# Reading a nanobody interface on an Impact N-terminal domain

The target was an Impact N-terminal domain-containing protein from Bacillota, possibly just one domain of it. The site spanned several strands, a neighboring helix and the lysine-rich loop that follows that helix.

Target sequence: MKLIKTNTIEIKKSKFLAYNYTITSQDEVKEILQNLKDEHKKARHIVYAYKLPNTAGKSDDKEPRGTAGLPLYNILELNNKENTLLVVVRYFGGTKLGAGPLTRAYKNAGISVLN

The binder was a 126-residue nanobody, numbered sequentially here rather than by an antibody scheme.

Starting sequence: DVQLVESGGGLVQAGGSLRLSCAASGFTSDYFFMYWGRQAPGKGREWVSGINLIDGTTAYASSVKGRFTISRDNAKNTLYLQMNNLKPEDTALYYCVKGPGGFRRSSLINSPLDYWGQGTQVTVSS

Folding the sequences together gives this model.
Amino acid sequence: MKLIKTNTIEIKKSKFLAYNYTITSQDEVKEILQNLKDEHKKARHIVYAYKLPNTAGKSDDKEPRGTAGLPLYNILELNNKENTLLVVVRYFGGTKLGAGPLTRAYKNAGISVLN
Amino acid sequence: DVQLVESGGGLVQAGGSLRLSCAASGFTSDYFFMYWGRQAPGKGREWVSGINLIDGTTAYASSVKGRFTISRDNAKNTLYLQMNNLKPEDTALYYCVKGPGGFRRSSLINSPLDYWGQGTQVTVSS
Repeated sequence: MKLIKTNTIEIKKSKFLAYNYTITSQDEVKEILQNLKDEHKKARHIVYAYKLPNTAGKSDDKEPRGTAGLPLYNILELNNKENTLLVVVRYFGGTKLGAGPLTRAYKNAGISVLN
Repeated sequence: DVQLVESGGGLVQAGGSLRLSCAASGFTSDYFFMYWGRQAPGKGREWVSGINLIDGTTAYASSVKGRFTISRDNAKNTLYLQMNNLKPEDTALYYCVKGPGGFRRSSLINSPLDYWGQGTQVTVSS
């Protein structure tokens, strides 16, 4: 497993920390997510999507259904990414985003680390 | 442009104290994690203590818990390590690290994206 790129986007004081990893197995996904959970203990959400040759997965991690994990997964599909895990860690800034802006925030965070 | 400069090392007798500093400059990105590592002569690198600059969460290696305290002065962009009740086994080159990958140990997640200081020597005599 290898960390390729990171970026941070701030919207209404919420911080979205994006991570792009190369991965070879679901065990690596599990290890990366556990490490990020341990390092980001006070983060509100740890959202992810991944693709491997034989499997894929995503999670909104308590964000409204379809607003976080799905945008990241769609990025992987549209760009033909394989062996890739995108993670976005969110620290809540005190102001709620509506579903549209939230979906765009996760999409933009994910896109910012593809290249 | 990016620099991490450690200071505060020296020779101290066992039971003594030292305060290490790490001045960070030139960072233009949101690298919110810092930690202290050390390397004793003839040994591998050891993670000592880390801090998540976003939420203030700290962590310590079991060998230093209760003796060392990590902290940061946000106004001066400086990381500190207060080392109390020093022991000969604490003798090492101490270095600070700043990066996007996290403030705890992870050799598999830590990558060339981390920035490393050159280190400051701490020598504890018996």

Each effect described here was computed from predicted structures, and nothing was measured. Every round mutated the best design so far, called the reference, and was compared with it.

## The CDR3 base and the CDR1–CDR2 face

In round 1, L113W was predicted to weaken binding sharply. Leu113, late in CDR3, had rested on target Leu3, and tryptophan reached Ile4 as well. Binder Phe32 also picked up target Lys15, but Arg104 lost its backbone hydrogen bond to target Glu39, and Leu108 left target Met1. The bulky ring may have unsettled the rest of CDR3.

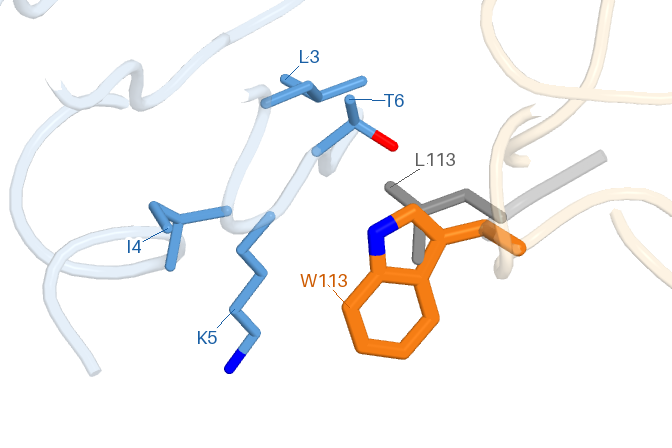
L113W near target Leu3 and Ile4, with the old side chain gray, the new one orange and target residues blue. Each close-up shows one of several predicted models, with close polar atoms joined by dashes; the text follows the consensus of the predictions, so the two can differ.

Round 2 tried D55R, a probable large impairment. Asp55 in CDR2 had lain against target Lys42 and Tyr91, whereas the arginine variant could not be placed reliably. A long positive side chain plausibly suited this lysine-rich loop much less than a short acid did.

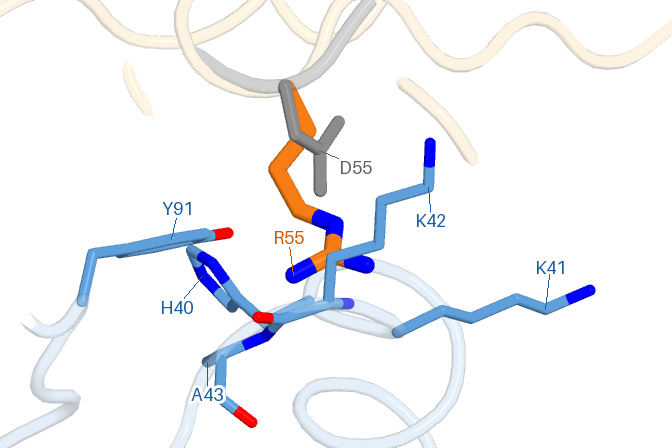
D55R overlaid on the reference pose, near target Lys41, Lys42 and Tyr91.

For F33Q/T57Q in round 3, the computed outcome was a loss. Phe33 in CDR1 had pressed against target His40, while glutamine only grazed His40 and Glu39. In CDR2, Gln57 settled against target Lys42, which threonine had hardly reached. The new contact may not have made up for the missing ring, though the two mutations were not separated.

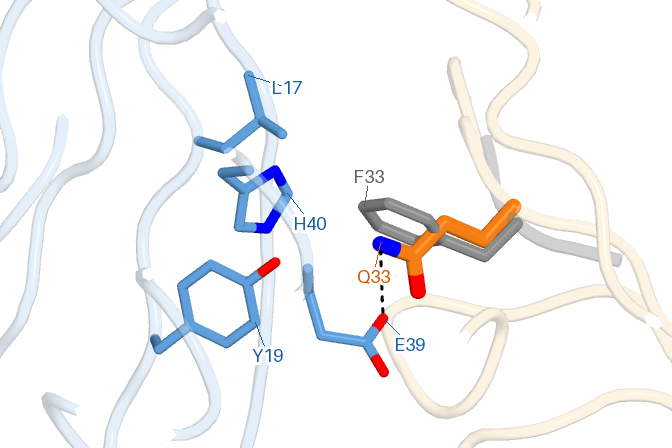
F33Q near target Glu39 and His40.

Round 4 brought D55K, and predicted affinity fell far below the reference. The contacts of Asp55 with target Lys42 and Tyr91 gave way to an uncertain binding mode. Two different basic residues had now behaved alike, pointing toward charge repulsion, although both were also longer than aspartate.

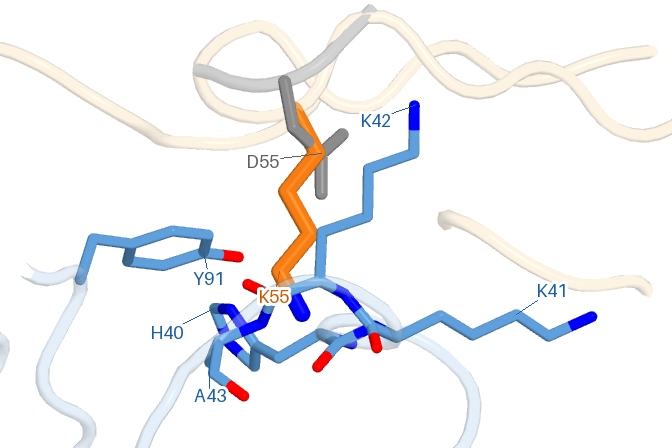
D55K overlaid on the reference pose, near target Lys41, Lys42 and Tyr91.

With F33S/I54R in round 5, modelled binding was much weaker. Binder Phe33 had covered target His40, and Ile54 in CDR2 had sat on target Leu17 and Tyr91. The variant had no dependable pose. Replacing two hydrophobic side chains with polar ones likely cost packing, but neither could be blamed individually.

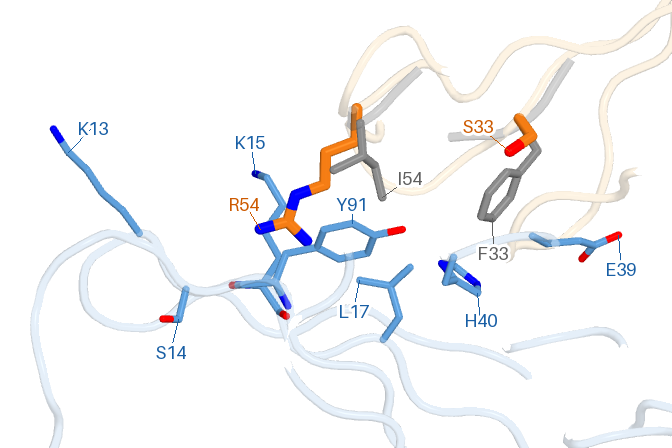
F33S/I54R overlaid on the reference pose, near target Leu17, His40 and Tyr91.

## The target helix and neighboring strands

In round 6, G102D was expected to weaken binding greatly. Gly102 in CDR3 had only brushed target Glu39, and aspartate put a second negative charge beside it. Repulsion was the likely cause, perhaps compounded by losing glycine's backbone freedom.

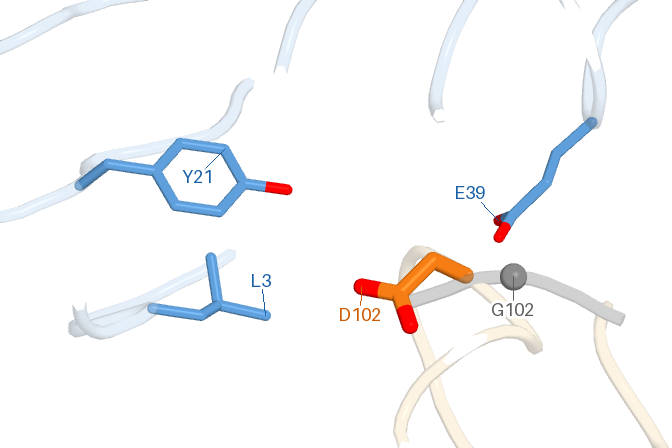
G102D near target Glu39.

Round 7 tested I54V, a probable impairment. Binder Ile54 had bridged target Leu17 and Tyr91, but valine kept only Tyr91. Being one carbon smaller, it apparently could not span this hydrophobic patch.

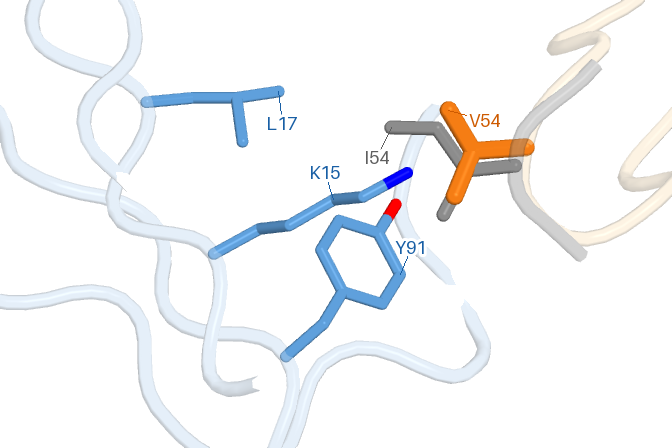
I54V near target Leu17 and Tyr91.

For G101H/F103V in round 8, the computed outcome was an improvement, and this became the reference. Gly101 in CDR3 had merely skimmed target Leu3, Tyr19 and Glu39. Histidine nestled against Tyr19, Tyr21, Leu36 and Glu39, hydrogen-bonding to Tyr21 and Glu39. Val103 kept the phenylalanine's contact with target Glu39 and added a backbone hydrogen bond to it.

Elsewhere, binder Asp30 met target Asn7, Asp55 came off target Tyr91, and Arg104 lost its backbone bond to Glu39. A ring that can both pack and hydrogen-bond seemed well suited to this partly polar surface between helix and strands, but the gain belonged to the pair.

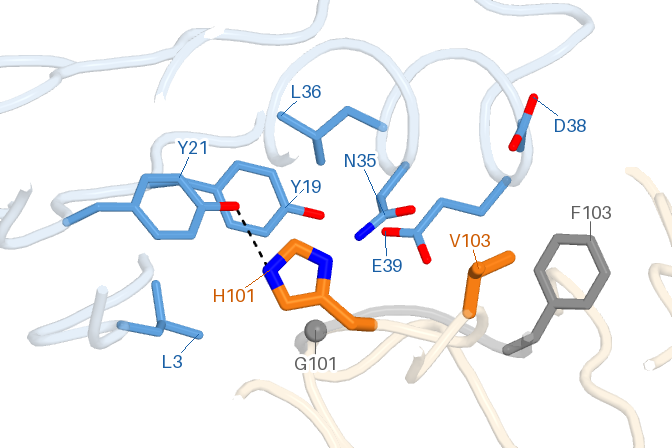
G101H/F103V near target Tyr19, Tyr21, Leu36 and Glu39.

## The target's N-terminus and the lysine-rich loop

Round 9 introduced P112E, which raised predicted affinity and was carried forward. Pro112 in CDR3 had made only glancing contact with target Lys2, whereas glutamate formed a salt bridge with it. Binder Asn110 also came against Lys2, and Leu108 against target Glu31. Charge pairing was the simplest explanation, though removing proline may also have let the loop settle.

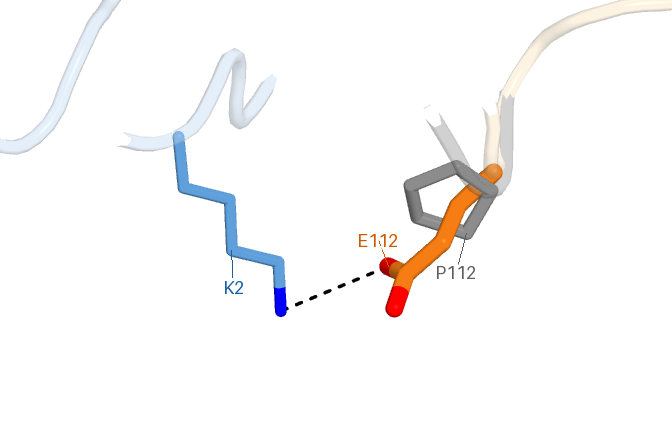
P112E near target Lys2.

With D55R/N110Y in round 10, modelled binding was far weaker than the reference. By then binder Asp55 lay against target Lys42 and made backbone-mediated hydrogen bonds with it. Asn110 in CDR3 touched target Lys2 and Leu3 and hydrogen-bonded to the Leu3 backbone. No trustworthy pose emerged for the variant. D55R had done the same alone, so this said little about tyrosine.

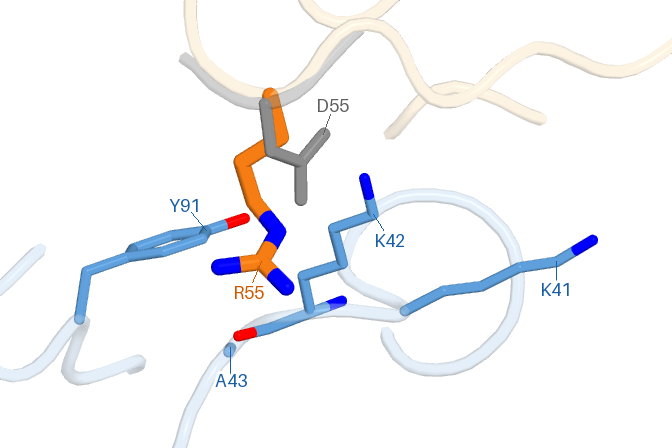
D55R overlaid on the reference pose, near target Lys41, Lys42 and Tyr91.

## The strand face and the flanks of CDR3

In round 11, I54V/P100T was predicted to weaken binding severely. Val54 again missed target Leu17. In CDR3, Thr100 preserved proline's contacts with target Leu3 and Thr6 and its backbone hydrogen bond to Tyr19. Further along, binder Val103, Leu108 and Asn110 lost their packing on target Asn35, Glu31 and Lys2, respectively, while Ser107 gained a hydrogen bond to Glu31. I54V had already been costly alone, and the scattered losses suggested that CDR3 had shifted too.

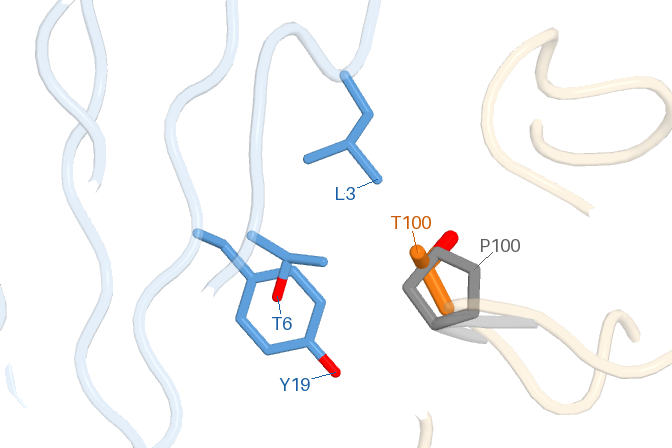
P100T near target Leu3, Thr6 and Tyr19.

Round 12 paired F33V/N110Y, a probable wash that left the reference in place. Val33 gave up phenylalanine's packing on target Glu39 and His40, only grazing Glu39. Tyr110 dropped asparagine's Lys2 contact and its bond to the Leu3 backbone, but spread across target Met1, Leu3, Tyr21, Ile32 and Asn35, hydrogen-bonding to Asn35.

CDR2 gained hydrogen bonds to target His40, Lys41 and Tyr91. Meanwhile binder Pro100 lost its bond to target Tyr19, His101 stopped packing on that residue, and Val103 left target Asn35. Gains and losses may have cancelled, but neither mutation was tested alone.

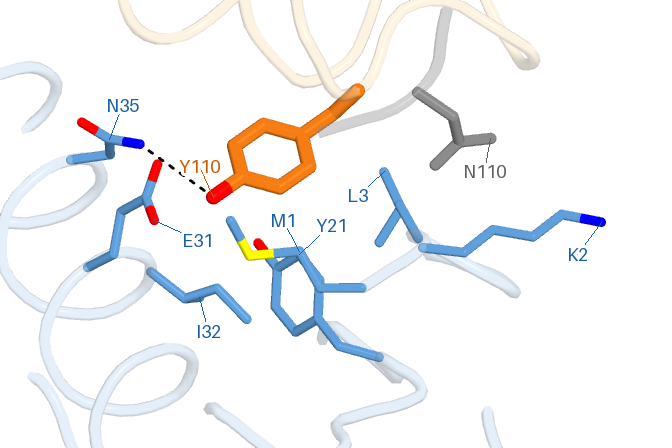
N110Y near target Met1, Leu3, Tyr21, Ile32 and Asn35.

For D55G/H101G in round 13, the computed outcome was a heavy loss. The glycines removed the binder side chains that had engaged target Lys42 and the Tyr19, Tyr21, Leu36 and Glu39 cluster, and the pose became uncertain. The starting design had been placed with Gly101, hinting that Asp55 mattered, although that design differed elsewhere too.

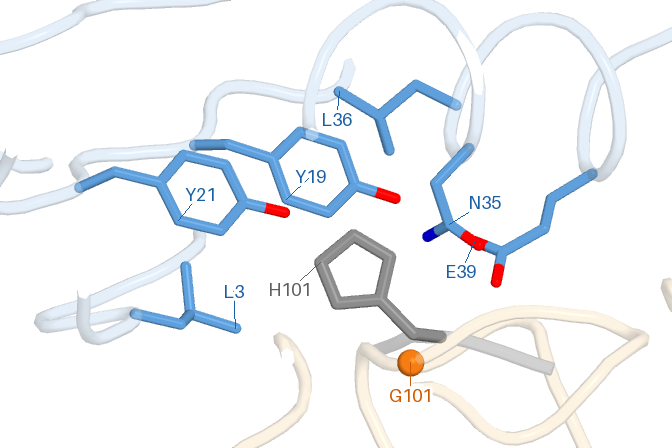
H101G near target Tyr19, Tyr21, Leu36 and Glu39.

Round 14 took P100T alone, and predicted affinity dropped steeply. Threonine still touched target Leu3 and Thr6, but this time the backbone bond to Tyr19 disappeared. Binder Val103 left target Asn35, and Arg105 lost its salt bridge with target Asp38. Since the Tyr19 bond had survived in round 11, a better explanation for both results was that proline's rigidity held CDR3 in shape.

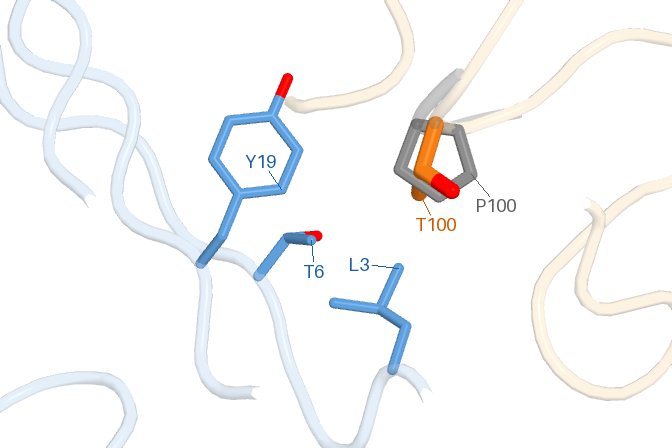
P100T near target Leu3, Thr6 and Tyr19.

With F33L/L113G in round 15, modelled binding was much weaker. Leu33 kept target His40 but not Glu39, and Gly113 had no consistent contact where leucine had met target Leu3. Binder Ile54 gained target Lys15, but His101 left target Leu36, Val103 lost its backbone bond to Glu39, and the Arg105 bridge to target Asp38 broke. Together with round 1, this suggested that Leu113 helped seat CDR3, though F33L could have contributed.

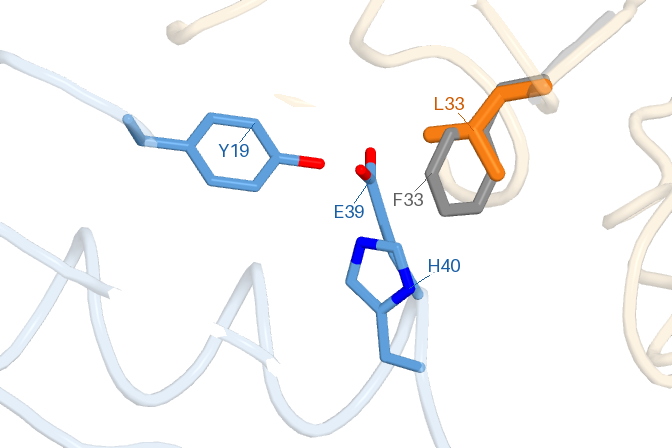
F33L near target Glu39 and His40.

In round 16, D55G/P100V was expected to weaken binding drastically. Binder Asp55 had held target Lys42, and Pro100 had engaged target Leu3, Thr6 and Tyr19. Without them, no reliable arrangement was found. Both positions had been sensitive alone, so either change might have been responsible.

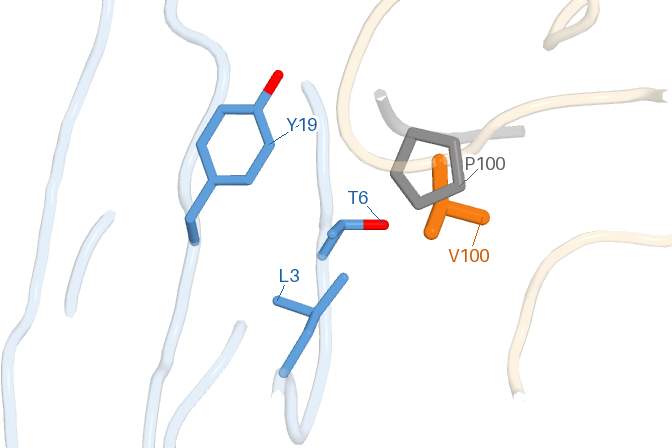
P100V near target Leu3, Thr6 and Tyr19.

## The whole interface

The best design was the round 9 reference, carrying G101H/F103V/P112E. Its interface was modelled with confidence, and its predicted binding was far better than that of the starting design.

Final sequence: DVQLVESGGGLVQAGGSLRLSCAASGFTSDYFFMYWGRQAPGKGREWVSGINLIDGTTAYASSVKGRFTISRDNAKNTLYLQMNNLKPEDTALYYCVKGPHGVRRSSLINSELDYWGQGTQVTVSS

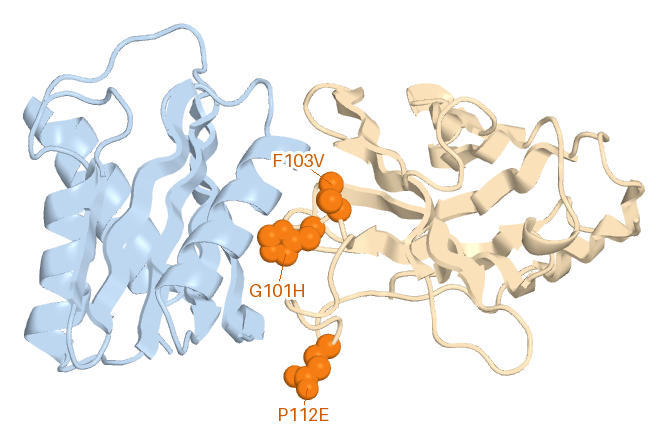
The final complex, with the target pale blue, the binder pale orange and side chains that differ from the start as orange spheres.

Along the target helix, the predictions favored histidine at binder position 101 together with valine at 103, both engaging target Glu39. Gly102 added a backbone hydrogen bond there, and Arg105 paired with target Asp38. On the strands, they favored rigid Pro100, a leucine at 113 against target Leu3, and enough hydrophobic reach at 54 to cover target Leu17 and Tyr91. Acids suited the target's lysines, with Glu112 facing Lys2 and Asp55 facing Lys42. Phe33 against target His40 looked worth keeping, though it was never changed alone, and tyrosine at 110 remained an open question.

The predictions argued against a positive charge at binder position 55, an acid at 102, shortening Ile54, replacing Pro100 and putting tryptophan at 113. Overall, they favored matching the target's charges and filling open space while preserving the residues that appeared to shape CDR3.